# Nanobody swaps against an Arthrobacter polysaccharide deacetylase

Target, a polysaccharide deacetylase sequence from Arthrobacter sp. Hiyo8, possibly a single domain: MSTGHSYSLRAWYQSTAKTQFEVYYRNKLGTWTYWTASPWFAANTSYEQAIWDTPPVPAGAEAISFGLNLFSDGQLATDDYEMYDTVGAPSP

Starting nanobody: QVQLQESGGGLVQAGGSLRLSCVASGRTDDSYAAVWFRQAPGKERKFVAAIRGESILDAESVKGRFTISRDNAKNTVHLQMNSLKPEDTAVYYCHSSHPLLGLDYWGKGTQVTVSS

The predicted pose of the binder on its target:
Amino acid sequence: MSTGHSYSLRAWYQSTAKTQFEVYYRNKLGTWTYWTASPWFAANTSYEQAIWDTPPVPAGAEAISFGLNLFSDGQLATDDYEMYDTVGAPSP
Amino acid sequence: QVQLQESGGGLVQAGGSLRLSCVASGRTDDSYAAVWFRQAPGKERKFVAAIRGESILDAESVKGRFTISRDNAKNTVHLQMNSLKPEDTAVYYCHSSHPLLGLDYWGKGTQVTVSS
């Protein structure tokens, strides 16, 4: 991954409650640290694609991990997780 | 191992306020999600509010009345409960998790009783 670059995160989701991308990075010591989260994506009744571009990746990050999360009661289904460097990312 | 201890529960009149605290015995920080759940007798445990970093989510039933906050220096999460109603009566549980490390901790709960 390229520090200082932004990444387009994408996933299809169907959720009974609001969800958001949560992103962690792994530092040089192997520690996973919470980095950032997307705005909330609304609850829905059919699959929709969530798309969000991260801020620039922090210096010292060696890897990132992300997913849609559900803190509340309910059900979240996800499919087709994708991540692209914003250089060359497919248009929304 | 992290242990969570809730406090601040009690009996309060409808319309009143309580402030719950959840203190962690080990280090936690913004990398951990903190969640309050509540469970009334004979009912399923229900989500109340969550905080991770700057992201906050409230259940619709408490929106505008309850505020979750975190003090990382003291390893403490708070739930400020205002405009309390009898239906808020429940045992309130603190939960802390780190999904990437697979860590998941629960407190033992604190009773909140709201009389009319």

The target site combines strand residues, including Glu22, Tyr24, Trp32, Tyr34 and Ser65, with loop residues such as Gln20, Trp40, Asn69 and Phe71. The nanobody meets it with all three CDR loops and framework Phe47. Numbering is sequential along each chain and follows no antibody scheme.

Every structure and effect on binding described here is computed, and none is measured. Each mutant is compared with the parent sequence, meaning the best design up to that point.

## Ile56Phe

Binder Ile56, in CDR2, only grazes target Trp40. The phenylalanine mutant performs on par with the parent sequence in silico and is not kept. Its ring also just brushes Trp40, so the added aromatic surface apparently finds nothing to stack against.

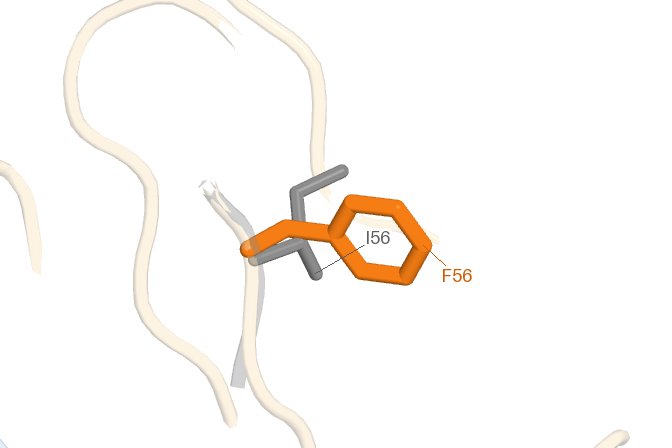
Ile56Phe, with no target residue near enough to draw; close-ups show the old side chain in gray, the new in orange and target residues in blue. Dashes in these pictures mark polar contacts in a single prediction; the text goes by what most predictions agree on, which may be fewer bonds.

## Ser31Gly

In CDR1, binder Ser31 hydrogen-bonds through its backbone to target Tyr24 and through its hydroxyl to the backbone of target Tyr34. With glycine here, the mutant underperforms in silico and is dropped. It has no reliable pose. Losing the hydroxyl and loosening the loop could each contribute.

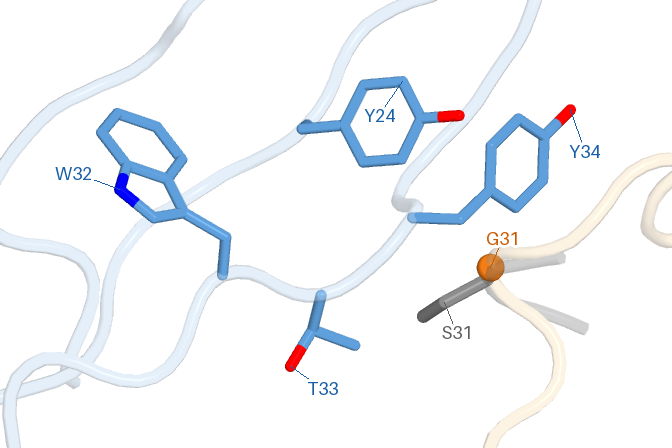
Ser31Gly beside target Tyr24, Trp32, Thr33 and Tyr34.

## Ser97Tyr

Binder Ser97, in CDR3, makes no lasting contact with the target. The tyrosine mutant outperforms in silico and becomes the parent sequence. Tyr97 hydrogen-bonds to target Asn69, suggesting that the long ring delivers a hydroxyl to a partner serine cannot reach.

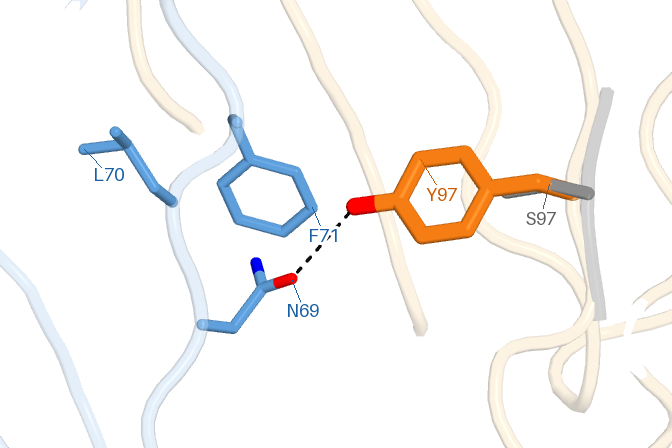
Ser97Tyr with target Asn69, Leu70 and Phe71.

## Ser31Phe

Phenylalanine replaces binder Ser31, the hydrogen-bonding partner of target Tyr24 and Tyr34. In silico, this mutant underperforms by a wide margin and is discarded. No convincing pose emerges. The ring cannot supply serine's side-chain hydrogen bond and is probably too bulky so close to the target's strand.

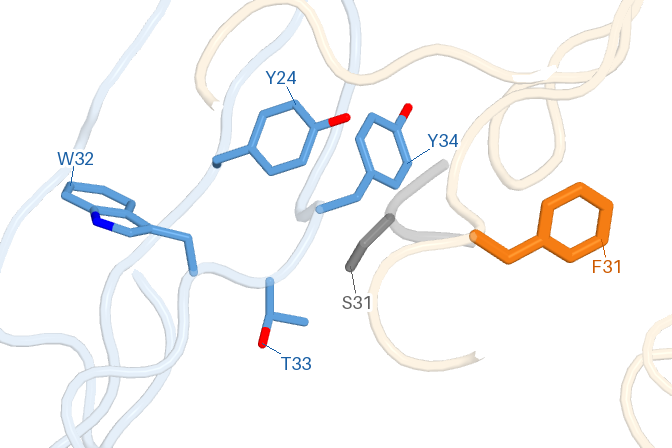
Ser31Phe laid onto the earlier design's pose, with target Tyr24, Trp32, Thr33 and Tyr34.

## His98Gln

Binder His98, in CDR3, rests against target Tyr24. Swapping it for glutamine gives a mutant that severely underperforms in silico, so histidine stays. The placement of the nanobody becomes uncertain. Glutamine retains hydrogen-bonding groups, which hints that histidine's flat, compact ring matters against the tyrosine.

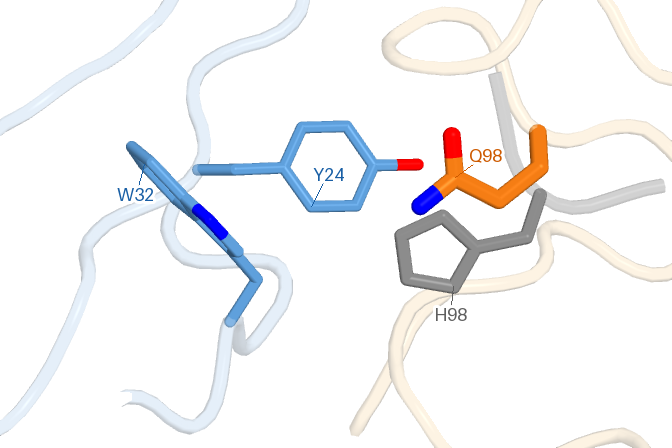
His98Gln next to target Tyr24 and Trp32.

## Asp30Gly

Binder Asp30, in CDR1, makes only glancing contact with target Tyr34. The glycine mutant underperforms in silico and is set aside. Gly30 remains marginal, and binder Ser31 even gains packing against Tyr34, so the contacts do not explain the loss. A more flexible CDR1 is one possibility.

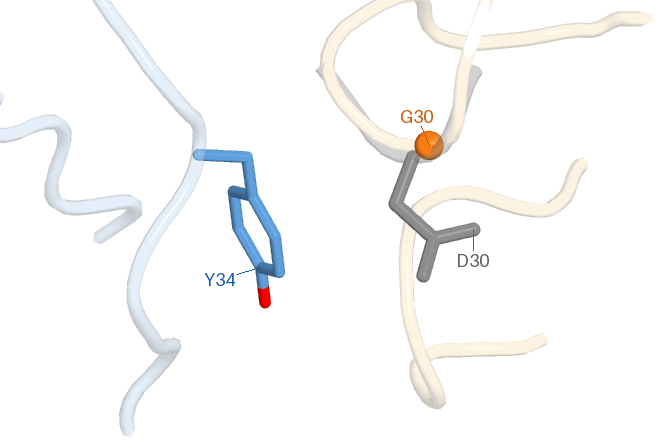
Asp30Gly near target Tyr34.

## Ser31Gly with Tyr97 present

Glycine again replaces binder Ser31 and its hydrogen bonds to target Tyr24 and Tyr34, now in the parent sequence carrying Tyr97. The mutant underperforms heavily in silico and is rejected. Once more the pose is unresolved, so the added bond to target Asn69 does not appear to compensate.

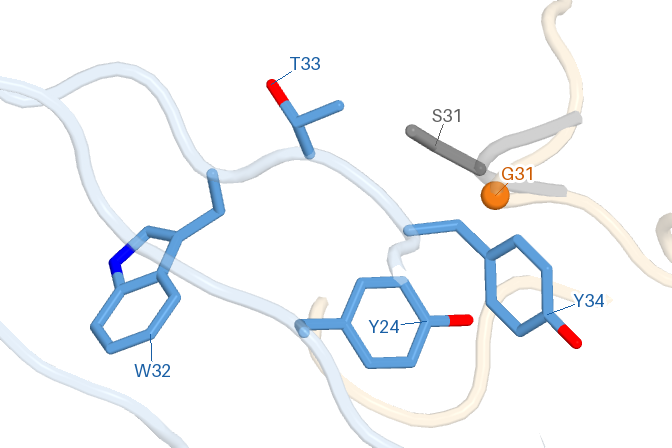
Ser31Gly shown with target Tyr24, Trp32, Thr33 and Tyr34.

## His98Phe

This swap puts phenylalanine in place of binder His98, which lies against target Tyr24. It underperforms in silico and is not carried forward. Phe98 packs against target Tyr24 and Trp32, but binder Ser31 and Pro99 lose their contacts with Tyr24, and binder Arg52 stops packing against target Glu22. A ring seems to preserve docking better than glutamine does, yet this larger, nonpolar one may displace its neighbors.

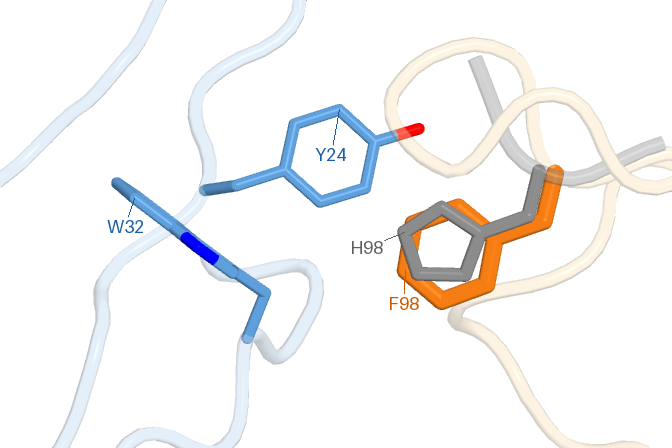
His98Phe with target Tyr24 and Trp32.

## Ser31Thr

Threonine adds a methyl group to binder Ser31, whose hydroxyl bonds to the backbone of target Tyr34. The mutant greatly underperforms in silico, and serine is retained. No dependable pose is found. A hydroxyl alone is evidently insufficient, perhaps because the branched side chain crowds the strand or turns that group away.

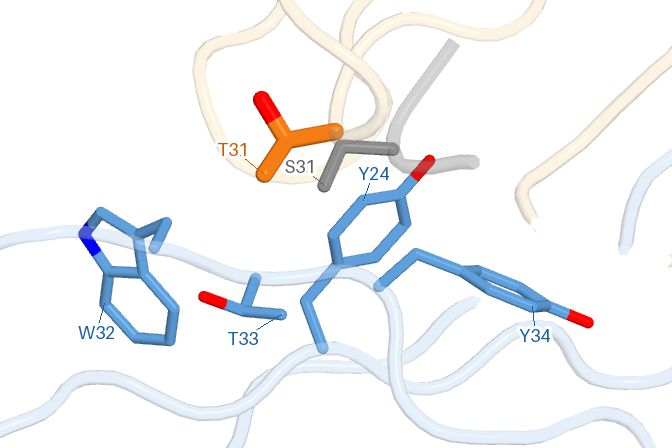
Ser31Thr alongside target Tyr24, Trp32, Thr33 and Tyr34.

## Ser31Ala

Alanine removes just the hydroxyl from binder Ser31, which bonds to target Tyr24 and Tyr34. Tested in silico, it underperforms sharply and is dropped. This mutant also lacks a settled pose. Since alanine should fit without loosening the backbone as glycine does, the result points to the hydroxyl's bond with Tyr34 as important.

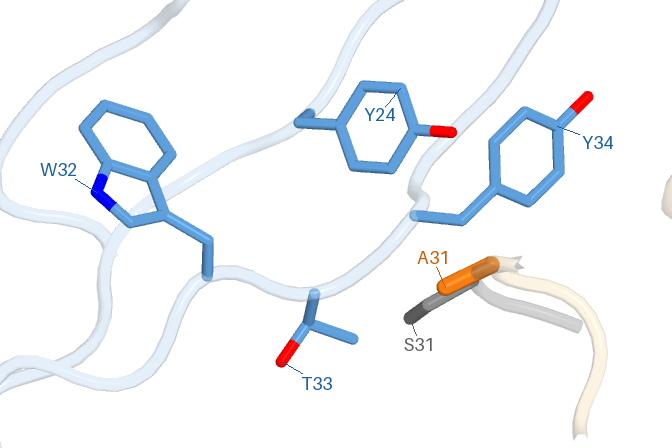
Ser31Ala facing target Tyr24, Trp32, Thr33 and Tyr34.

## Leu100Val

Binder Leu100, in CDR3, sits against target Tyr24, Trp32 and Ser65. Valine outperforms it in silico, and this mutant becomes the parent sequence. Val100 keeps Tyr24 and Trp32, though not Ser65 in this model. Binder His98 gains packing against Trp32, and binder Arg52 gains a hydrogen bond to target Gln20. The shorter hydrophobic side chain plausibly lets the surrounding residues settle closer.

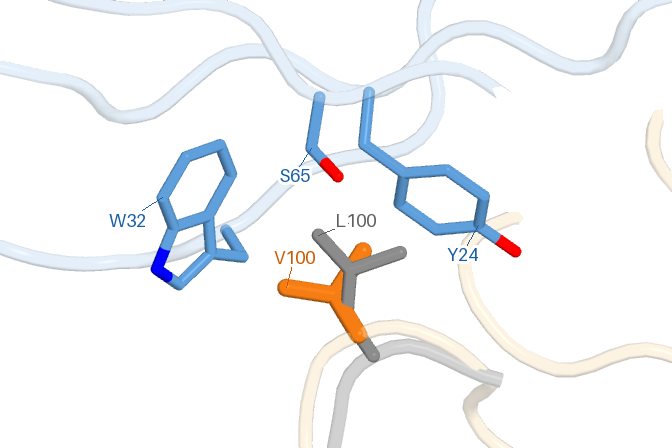
Leu100Val with target Tyr24, Trp32 and Ser65.

## Ser31Asn

Asparagine brings a longer polar side chain to binder position 31, where serine bonds to target Tyr24 and Tyr34. The mutant underperforms the parent sequence in silico and is not kept. Asn31 merely skims target Tyr24, Thr31, Trp32 and Thr33, while binder Ser55 loses its hydrogen bond to target Gln20. The amide likely cannot reproduce serine's short-range geometry.

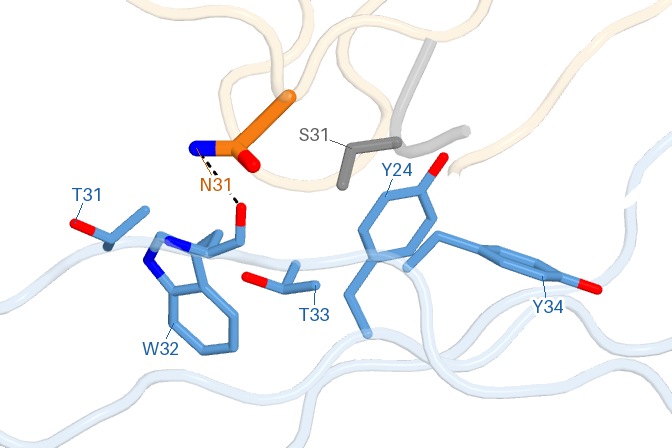
Ser31Asn among target Tyr24, Thr31, Trp32, Thr33 and Tyr34.

## Leu101Thr

Binder Leu101, in CDR3, lightly brushes target Trp32. The threonine mutant outperforms in silico and takes over as the parent sequence. Thr101 has no persistent target contact, but binder Arg52 recovers packing against target Tyr24, a contact seen in the starting design. The benefit looks indirect: a smaller, polar, branched residue may suit the loop better than a poorly buried leucine.

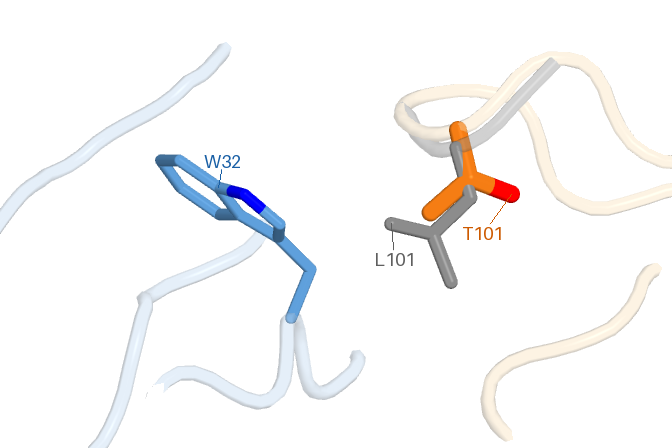
Leu101Thr near target Trp32.

## Ala50Tyr

In CDR2, binder Ala50 packs against target Phe71. A tyrosine here underperforms in silico, so alanine remains. Tyr50 still meets Phe71, and binder Tyr97 now does too. However, binder Leu57 loses Phe71, Arg52 loses its bond to target Gln20, and Pro99 leaves target Glu22. The large ring probably disturbs a fit that alanine leaves room for.

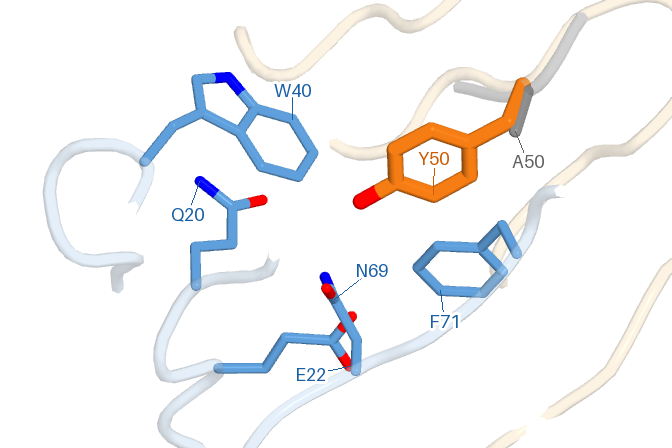
Ala50Tyr with target Gln20, Glu22, Trp40, Asn69 and Phe71.

## Arg52Met

Binder Arg52, in CDR2, forms a salt bridge with target Glu22, hydrogen-bonds to Gln20, and packs against Glu22, Tyr24, Tyr34 and Phe71. The methionine mutant underperforms badly in silico and is discarded.

Met52 keeps the aromatic packing but none of the polar contacts. Binder Tyr97 gains target Phe71, while binder His98 loses its packing and backbone-directed hydrogen bond with target Trp32, and Pro99 loses Glu22. Arginine's charged tip thus appears to help position the wider interface, which a hydrophobic chain alone cannot do.

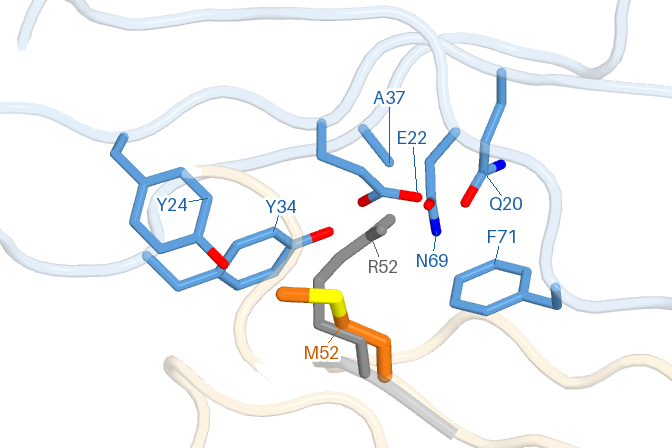
Arg52Met amid target Gln20, Glu22, Tyr24, Tyr34, Asn69 and Phe71.

## Glu54Asp

Binder Glu54, in CDR2, hydrogen-bonds to target Tyr34 and packs against it. Shortening it to aspartate makes no clear difference in silico, and the parent sequence stands. Asp54 keeps the hydrogen bond without the packing, which suggests that the packing adds little.

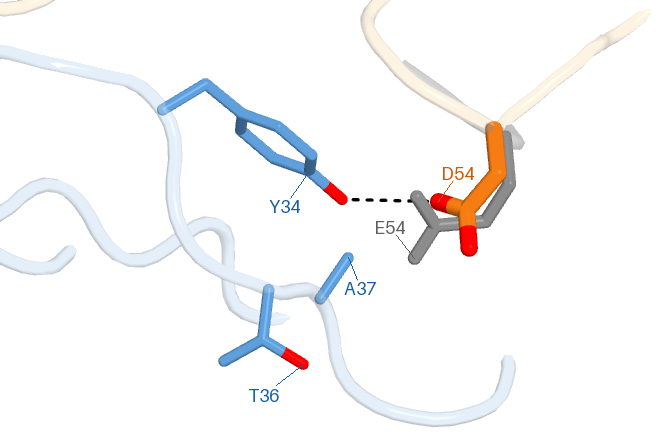
Glu54Asp beside target Tyr34, Thr36 and Ala37.

## Thr101Gly

Glycine replaces binder Thr101, which has no steady partner on the target. By a large margin, the mutant underperforms in silico, and threonine is kept. Gly101 makes no lasting contact either, and binder Arg52 loses its packing against target Tyr24. Direct contacts at position 101 cannot explain the drop; glycine may leave CDR3 too mobile.

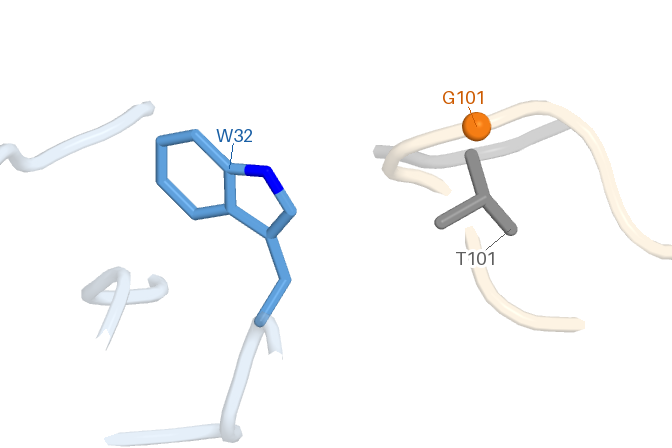
Thr101Gly near target Trp32.

## Val100Leu

This swap restores leucine at binder position 100, where valine now touches target Tyr24, Trp32 and Ser65. The mutant strongly underperforms in silico and is rejected. Leu100 touches the same residues, but binder Arg52 loses packing with target Tyr24, His98 with Trp32, and Pro99 with Glu22. As in the forward swap, leucine's extra length seems to hold its neighbors off the surface.

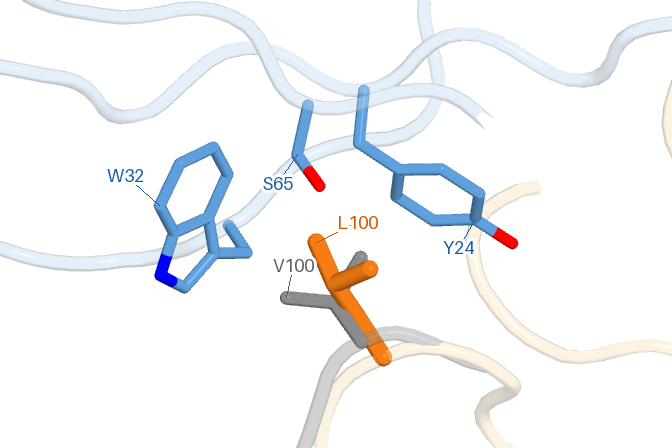
Val100Leu with target Tyr24, Trp32 and Ser65.

## Ser97Tyr + Leu100Val + Leu101Thr

The best design carries these three CDR3 swaps and far outperforms the starting nanobody in silico. Its predicted interface is moderately confident, and whether it really binds is unknown.

Final nanobody: QVQLQESGGGLVQAGGSLRLSCVASGRTDDSYAAVWFRQAPGKERKFVAAIRGESILDAESVKGRFTISRDNAKNTVHLQMNSLKPEDTAVYYCHSYHPVTGLDYWGKGTQVTVSS

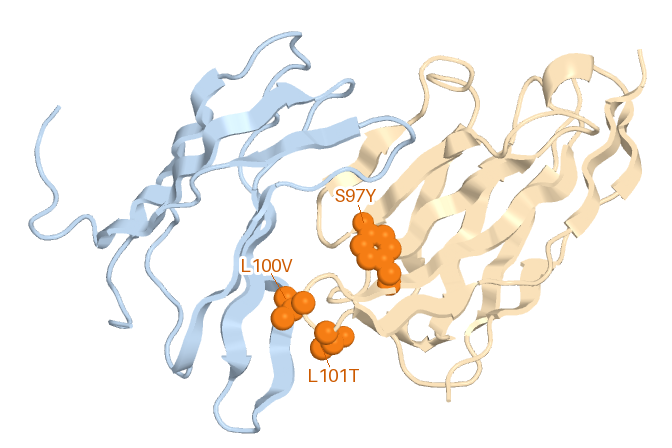
The final complex, with the target in pale blue, the binder in pale orange and the side chains that differ from the start as orange spheres.

## What this target wants from a binder

The predictions favor serine at binder position 31, bonding to target Tyr24 and the Tyr34 backbone, and arginine at 52, pairing with target Glu22 and Gln20 while lying against the aromatic residues. No replacement tried at either position matches the original.

Against target Tyr24 and Trp32, they favor histidine at binder position 98 and a compact valine at 100, flanking Pro99. Tyrosine at 97 helps when introduced, reaching target Asn69, although that bond is not a steady feature of the final model. Threonine is preferred at 101, probably for its effect on the loop.

Target Phe71 is covered by binder Ala33, Phe47, Ala50, Arg52 and Leu57, and position 50 does better with alanine than tyrosine. Ala33, Phe47, Leu57 and Pro99 are untested. Binder position 54 accepts either acidic residue, and 56 accepts isoleucine or phenylalanine.

The modelled results argue against glycine at binder positions 30, 31 and 101, extra bulk at 31, 50, 98 and 100, and loss of the ring at 98 or the charge at 52. They favor side chains that leave neighboring contacts intact, even over larger ones that touch more of the target.